The target was a DRBM domain-containing protein from Agaricomycetes.

Target sequence: MSQPSGYKMELNNYLQIRFRSTASLSWVYERVGPDHALQWTAIAYINNIEYGRGTNSQKGAAAEIAAYQTLVALSTSTS

Starting antibody Fv, with VH and VL each numbered sequentially: VH: EVQLVESGGGLVKPGGSLKLSCAASGFTFSSYWMSWVRQTPEKRLEWVAMIKQDGSEKYYPDSVKGRFTISRDNAKNTLYLQMSSLRSEDTAMYYCARNLDNFGFDYWGQGTLVTVSS VL: DIQMTQSPASQSASLGESVTITCLASQTVFFFLAWYQQKPGKSPQLLIYARDILEDGVPSRFSGSGSGTKFSFKISSLQAEDFVSYYCQQNFEGKATFGGGTKLEIK

Predicted starting complex, target first:
Amino acid sequence: MSQPSGYKMELNNYLQIRFRSTASLSWVYERVGPDHALQWTAIAYINNIEYGRGTNSQKGAAAEIAAYQTLVALSTSTS
Amino acid sequence: EVQLVESGGGLVKPGGSLKLSCAASGFTFSSYWMSWVRQTPEKRLEWVAMIKQDGSEKYYPDSVKGRFTISRDNAKNTLYLQMSSLRSEDTAMYYCARNLDNFGFDYWGQGTLVTVSS
Amino acid sequence: DIQMTQSPASQSASLGESVTITCLASQTVFFFLAWYQQKPGKSPQLLIYARDILEDGVPSRFSGSGSGTKFSFKISSLQAEDFVSYYCQQNFEGKATFGGGTKLEIK
Repeated sequence: MSQPSGYKMELNNYLQIRFRSTASLSWVYERVGPDHALQWTAIAYINNIEYGRGTNSQKGAAAEIAAYQTLVALSTSTS
Repeated sequence: EVQLVESGGGLVKPGGSLKLSCAASGFTFSSYWMSWVRQTPEKRLEWVAMIKQDGSEKYYPDSVKGRFTISRDNAKNTLYLQMSSLRSEDTAMYYCARNLDNFGFDYWGQGTLVTVSS
Repeated sequence: DIQMTQSPASQSASLGESVTITCLASQTVFFFLAWYQQKPGKSPQLLIYARDILEDGVPSRFSGSGSGTKFSFKISSLQAEDFVSYYCQQNFEGKATFGGGTKLEIK
């Protein structure tokens, strides 16, 4: 059981409670740029559809940006 | 069956102290974050404390920060709320509640009444 | 802190009618919103969490909807036992705040 510590964790919690699994969520990480200016792009997919992406010098921060965009997309969906 | 039973409420003068207890049963207590939520005479609900499974993280709203301390004893399946510097606005029914992650509170006790009055 | 504005504070309705209760959040809470029922003399009971997921055992006449900052709670085909109080609650990042409540009264 987890409590708030970031958008990636909140996204996992939502998928777990809603679908009893996080299996629909997948992550792709791409390293870009030269070694001294390395950037990470994190991309979040739900059922193989891109829902969010983020870029940052830190891999974890890139994932947080992507997770935020994914939460926005999920929260603005209506049935 | 999940049960939460609060105790320790009572009448206390302003500036006084009181320690509430909550006995938990019917679930693995140490696996859940736990909270205290109070309901004022005006029927407003206010969250007042939350504690991590192992007791290492504790959170409070500004209205009680520095005056209330949440704690737990996982060996005794018991949650506590130490209240000090009590004010009349702290008069409320105090509920022990189990956190459902960050989705709300899925089980509540029946509450224990705290009255702060001269 | 995230403020929750719940309306109306009181609502009258007849058996079999439908009612809608609204909560507005002062900032986005995404879908981290719950609805509680409270019968007189009892503690609150969770009905809906994560905006629209019904807790086990909750009748399907209860539903939740909305997104971001505006949320609705609907009771269809009101039963006698539904004329009690209801509260919304956001729990985004763990610092729960509640709406002011709605007392539902029979006409």

All structures and binding effects described here came from computation, with no experimental measurement behind them.

The first variant combined VH Asn102→Asp in CDR-H3 with VL Glu93→Leu in CDR-L3 and was predicted to be helpful, so it became the current lead. VL Glu93 had only grazed the target, whereas leucine packed against target Gly6, Tyr7 and Glu10 and made a backbone hydrogen bond to that glutamate. VH Asp102 traded the asparagine's hydrogen bond to target Glu10 for one to Asn13, resting against both despite sharing the glutamate's negative charge. Better packing may have outweighed this repulsion, but neither mutation could be credited alone.

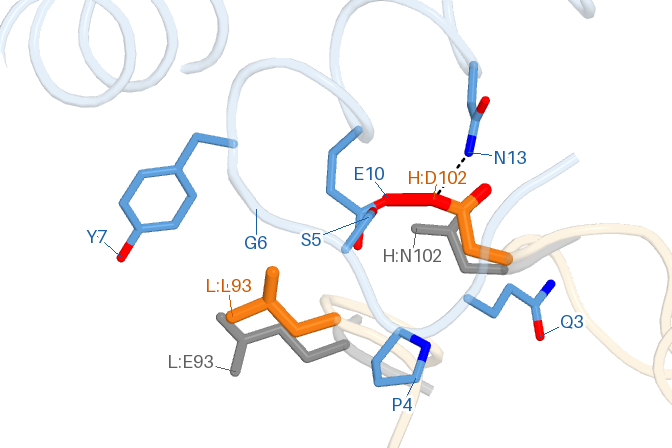
VH Asn102→Asp and VL Glu93→Leu, with old side chains in gray, new ones in orange, and target residues including Tyr7, Glu10 and Asn13 in blue. Only one of the repeated predictions is pictured each time, with dashes for its possible hydrogen bonds; the text counts only contacts that most of the models share.

VL Leu93→Phe was predicted to be harmless but no improvement, and leucine stayed. The ring kept the packing on target Gly6, Tyr7 and Glu10, along with the backbone hydrogen bond, suggesting that either bulky hydrophobic side chain could cover this patch.

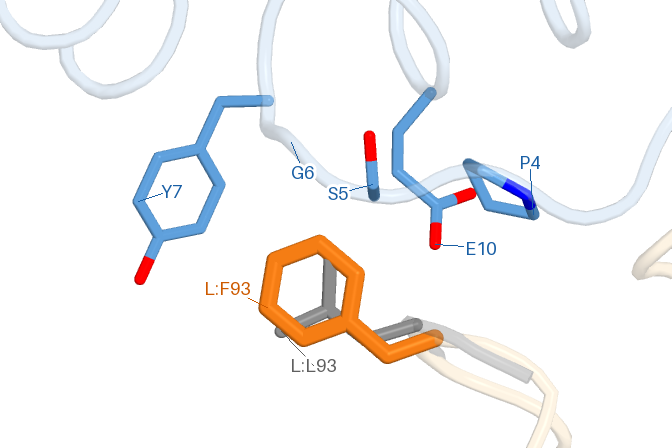
VL Leu93→Phe beside target Gly6, Tyr7 and Glu10.

Together, VH Asp102→Asn and VL Leu93→Gly were predicted to destabilize the complex and were not kept. The asparagine recovered its hydrogen bond to target Glu10 but lost contact with Asn13. Glycine, lacking a side chain, offered only a backbone hydrogen bond to target Gln3. Lost packing at either position could have been responsible.

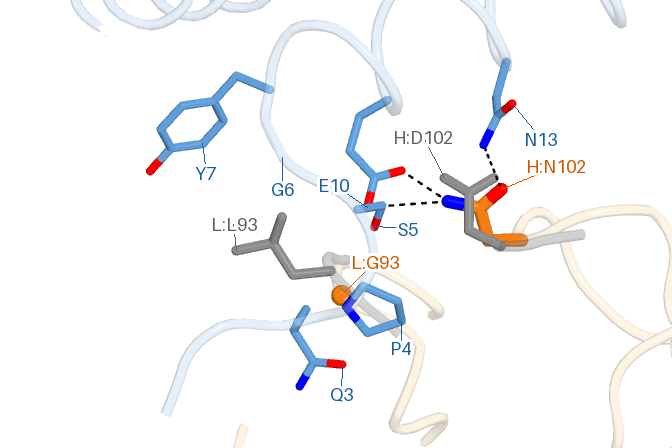
VH Asp102→Asn and VL Leu93→Gly with target Gln3, Tyr7, Glu10 and Asn13.

The pairing of VL Tyr49→Gln, in the framework, with VL Leu93→Val was predicted to be severely damaging. In the current lead, the tyrosine lay against target Ile17 and the leucine against target Gly6, Tyr7 and Glu10. Smaller side chains might have covered both patches less well, but the variant could not be placed reliably on the target, leaving the cause unresolved.

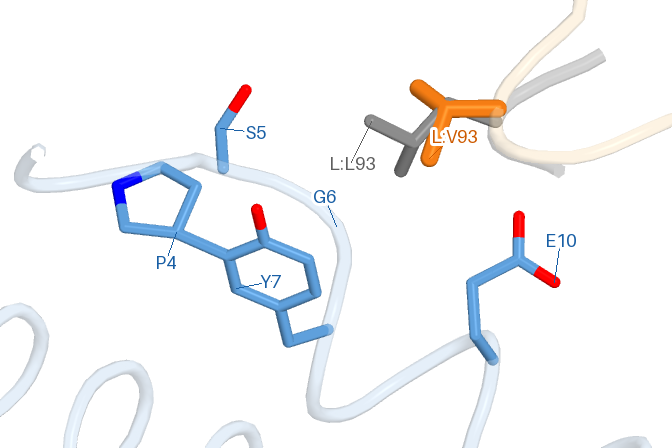
VL Leu93→Val near target Gly6, Tyr7 and Glu10.

In CDR-L1, VL Phe30→Trp was predicted to be very harmful. Phenylalanine had fitted against a largely hydrophobic helical surface formed by target Tyr68, Leu71, Val72 and Ser75. The larger indole may have suited that surface poorly, although no dependable model of the complex emerged to show this. The current lead was unchanged.

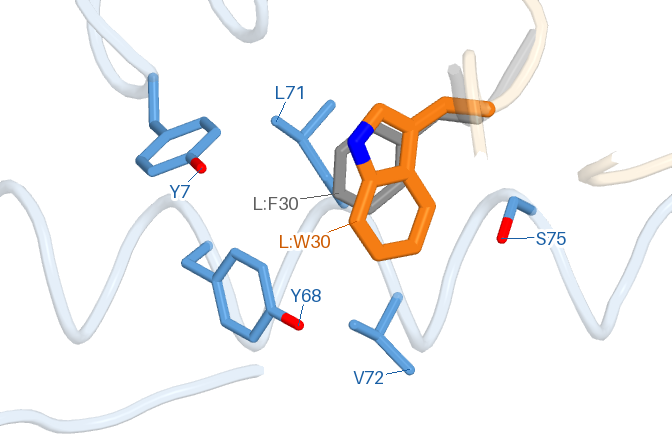
VL Phe30→Trp with target Tyr68, Leu71, Val72 and Ser75.

VH Met50→Glu, in CDR-H2, was predicted to be tolerated, without a gain that would carry it forward. Methionine had packed against target Gln3, which glutamate scarcely reached. That contact therefore seemed to contribute little to the current lead.

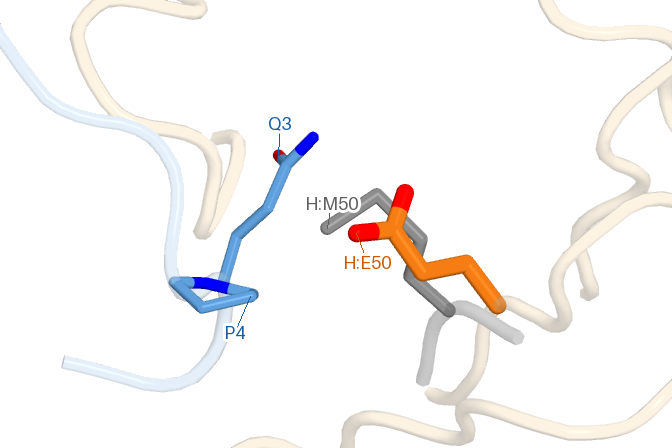
VH Met50→Glu beside target Gln3 and Pro4.

The single mutation VH Asp102→Ile was predicted to destabilize the complex greatly and was discarded. Isoleucine removed the negative charge near target Glu10, but its side chain could not reproduce the aspartate's hydrogen bond to target Asn13. No trustworthy bound arrangement was obtained, so a mismatch between a branched, nonpolar residue and these polar neighbors remained an inference.

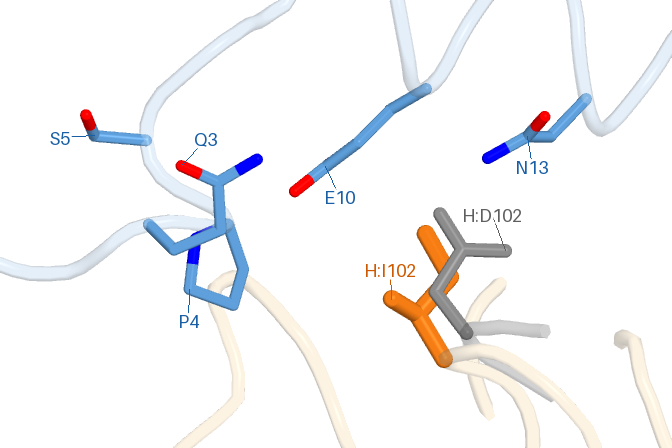
VH Asp102→Ile near target Ser5, Glu10 and Asn13.

At the next position in CDR-H3, VH Phe103→Leu was predicted to be harmful. Phenylalanine had spanned Asn13, Tyr14 and Ile17 along a target helix, while leucine reached only Ile17. The broad ring probably bridged neighboring helical turns better, and it was retained.

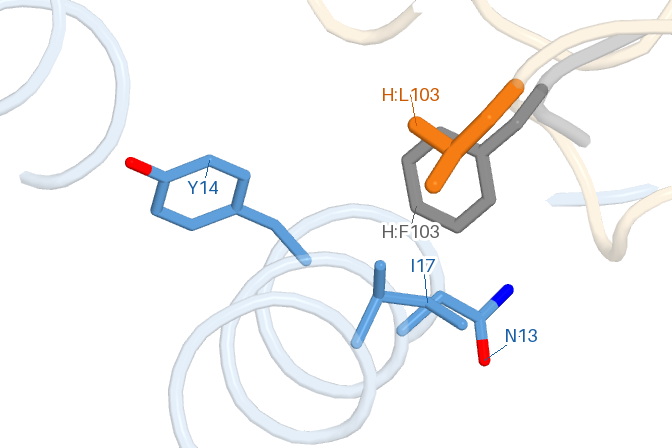
VH Phe103→Leu with target Asn13, Tyr14 and Ile17.

VH Asp101→Glu was predicted to be harmless, leaving the current lead in place. Aspartate had hydrogen-bonded to the backbone of target Met1 and, through its own backbone, to target Gln3. Glutamate instead made a backbone hydrogen bond to target Ser2. Chain ends are often flexible, which may explain why the exchange mattered so little.

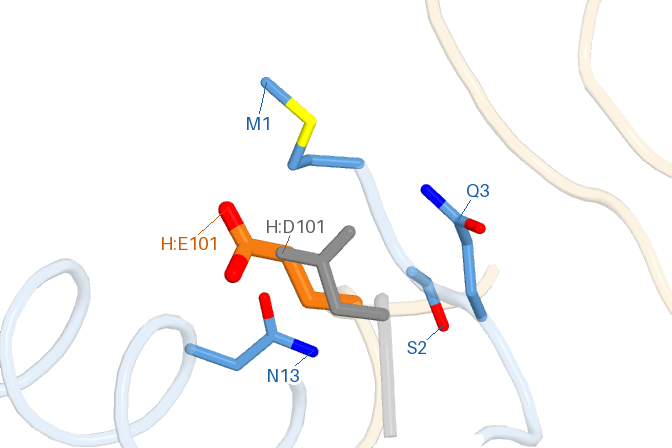
VH Asp101→Glu beside target Met1, Ser2 and Gln3.

A variant carrying VL Arg51→His in CDR-L2 and VL Asn91→Gln in CDR-L3 was predicted to be highly advantageous and became the current lead. The arginine had stood close to target Arg18, another positive charge, whereas histidine, usually neutral, just brushed target Tyr14. VL residue 91 had only marginal contact before and after. Relief of repulsion was a plausible explanation, though the mutations were not tested separately. The gain came despite lost packing of VH Asp102 on target Asn13, VL Phe30 on target Ser75, and VL Phe31 on target Leu71.

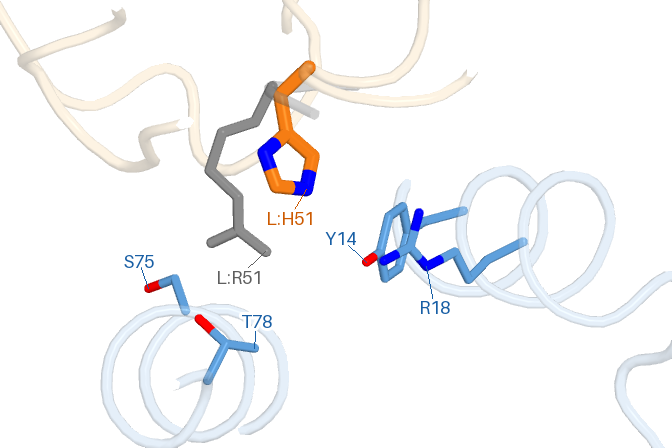
VL Arg51→His with target Tyr14, Arg18, Ser75 and Thr78.

VL Gly94→Ser, in CDR-L3, was predicted to be strongly damaging and was dropped. Both residues merely skimmed target Glu10, and VH Asp102 even regained its packing on target Asn13, so the contacts did not explain the result. The loop may have needed a backbone conformation more accessible to glycine.

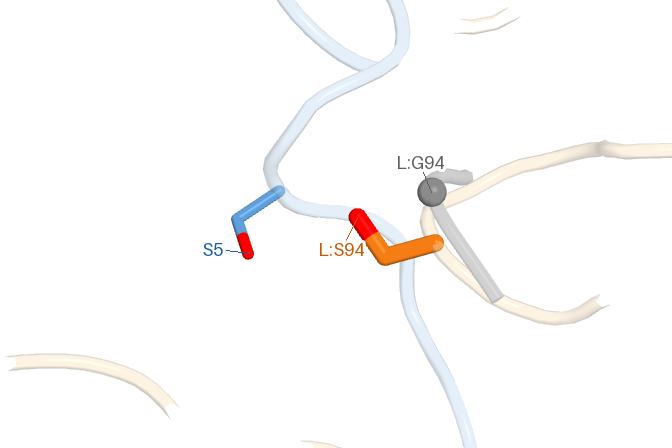
VL Gly94→Ser near target Ser5.

In CDR-H1, VH Trp33→Thr was predicted to stabilize the complex, and it joined the current lead. The tryptophan had touched target Gln3 in the starting design but by now had no consistent contact, and threonine had none either. The changes appeared in CDR-H2, where VH Met50 and VH Lys52 came to pack against target Pro4, with the lysine also hydrogen-bonding to its backbone. Removing the bulky ring may have let these neighbors approach the target.

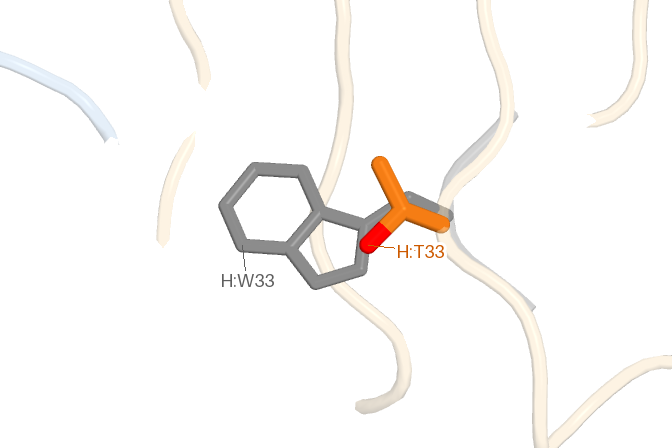
VH Trp33→Thr, with no target residue near enough to be shown.

VH Tyr59→Lys in CDR-H2, made together with VH Asp102→His, was predicted to be harmful and was not adopted. Lysine gave up the tyrosine's packing on target Gln3 and Pro4, and VH Met50 and VH Lys52 also lost their hold on that proline. Histidine lay against target Met9 and Glu10 and hydrogen-bonded to the latter, but lacked the bond that aspartate by then made to target Ser5. Losses along the target's N-terminal loop apparently outweighed any relief of charge repulsion.

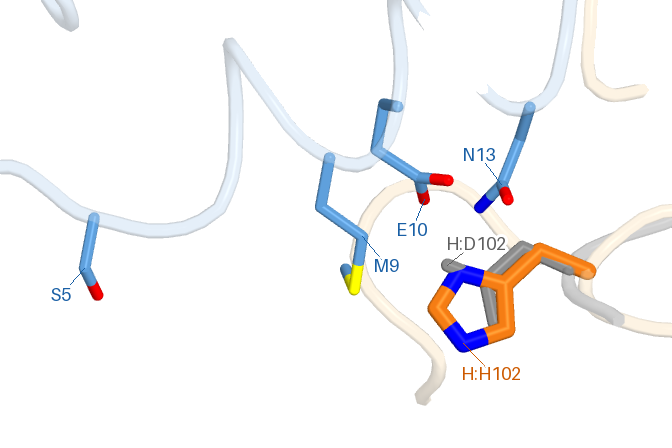
VH Asp102→His with target Ser5, Met9, Glu10 and Asn13.

Combining VH Asp102→Asn with VL Leu93→Gln was predicted to destabilize the complex markedly, so the current lead stood. Asparagine kept the hydrogen bond to target Ser5 and added bonds to target Glu10 and Asn13. Glutamine preserved the leucine's backbone hydrogen bonds and its packing on target Gln3 and Tyr7, while exchanging packing on Gly6 for Glu10. These contacts did not account for so large a setback. One possibility was the cost of stripping water from a polar amide where leucine had been.

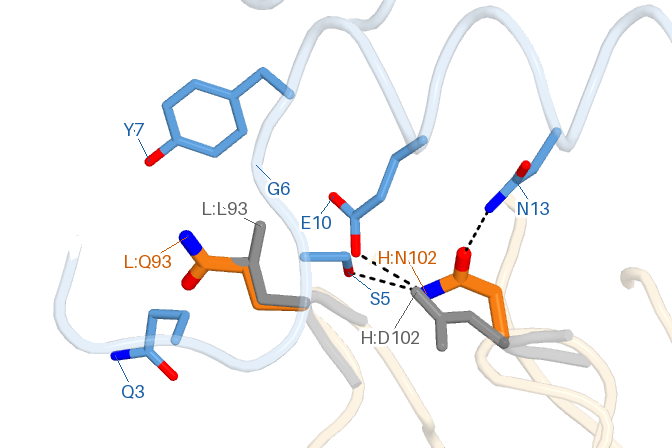
VL Leu93→Gln and VH Asp102→Asn among target Ser5, Gly6, Tyr7, Glu10 and Asn13.

VL Phe30→Leu was predicted to be very damaging and was set aside. Leucine kept contact with target Leu71 and Val72 and reached Ser75, but lost Tyr68. Elsewhere, VH Asp102 stopped packing on target Glu10, and new contacts with target Asn13 and Leu71 evidently did not compensate. Taken with the tryptophan result, this suggested a site sensitive to size and shape as well as hydrophobicity.

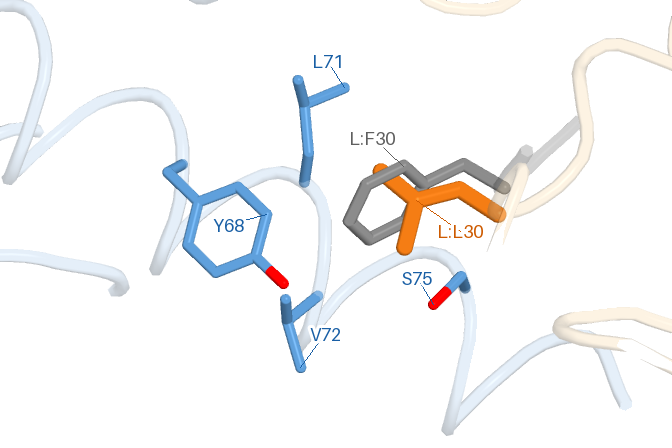
VL Phe30→Leu beside target Tyr68, Leu71, Val72 and Ser75.

The variant with VL Phe30→Tyr and VL Gly94→Pro was predicted to be severely harmful, and its placement on the target was too uncertain to assign contacts. Tyrosine added a hydroxyl to the ring that had faced target Tyr68, Leu71 and Val72, while proline restricted the backbone at a position with little direct contact. Either could have been responsible, since both positions had already been sensitive to single mutations.

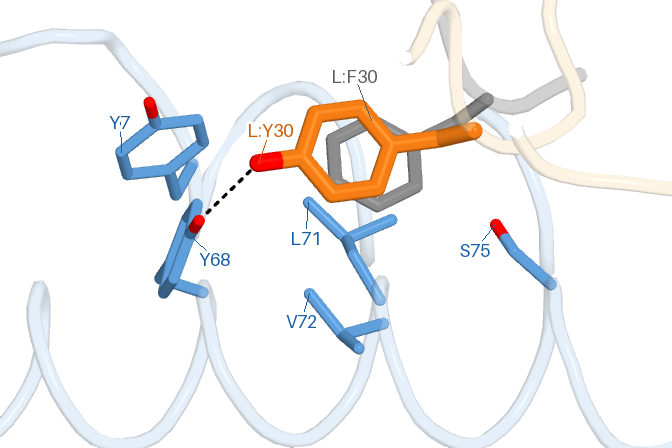
VL Phe30→Tyr with target Tyr7, Tyr68, Leu71 and Val72.

The best design overall carried VH Trp33→Thr and Asn102→Asp together with VL Arg51→His, Asn91→Gln and Glu93→Leu. Its interface was modelled with confidence, and the combined mutations were predicted to stabilize the complex greatly relative to the start.

Final sequence: VH: EVQLVESGGGLVKPGGSLKLSCAASGFTFSSYTMSWVRQTPEKRLEWVAMIKQDGSEKYYPDSVKGRFTISRDNAKNTLYLQMSSLRSEDTAMYYCARNLDDFGFDYWGQGTLVTVSS VL: DIQMTQSPASQSASLGESVTITCLASQTVFFFLAWYQQKPGKSPQLLIYAHDILEDGVPSRFSGSGSGTKFSFKISSLQAEDFVSYYCQQQFLGKATFGGGTKLEIK

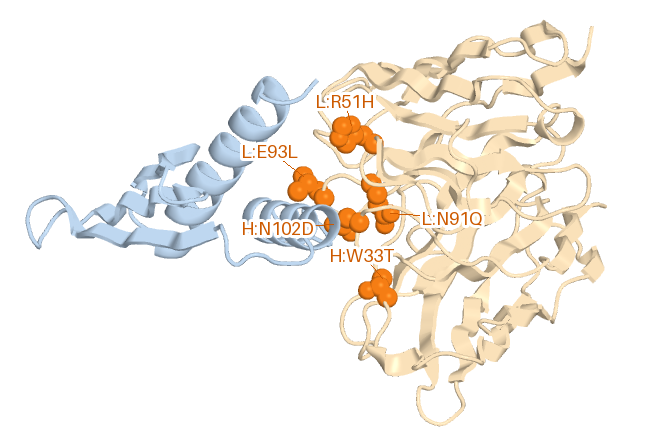
The whole final complex, with the target in pale blue, the binder in pale orange and side chains that differ from the start as orange spheres.

On the target's helices, the predictions favored well-fitted aromatic rings: phenylalanine at VL 30 against target Tyr68, Leu71 and Val72, and at VH 103 across target Asn13, Tyr14 and Ile17. VL Phe31, Phe32, Tyr49 and Phe92 extended this packing, though none was tested alone. Target Arg18 formed a salt bridge with VL Asp52 and, in the final model, a hydrogen bond with VL His51, consistent with a preference for acidic or neutral neighbors.

Near the target's N-terminus, the predictions favored a bulky hydrophobic residue at VL 93, either leucine or phenylalanine, followed by glycine at VL 94. They also preferred threonine to tryptophan at VH 33, with VH Met50, Lys52 and Tyr59 gathered around target Pro4. Aspartate remained at VH 102 despite nearby target Glu10, although isoleucine was the only replacement tested alone.

The predictions argued against resizing VL Phe30, shrinking VH Phe103, replacing VL Gly94 or placing isoleucine at VH 102. Less certainly, because the mutations came in pairs, they disfavored a positive charge beside target Arg18 and small or polar residues at VL 93. Additional hydrogen bonds did not by themselves ensure better predicted binding.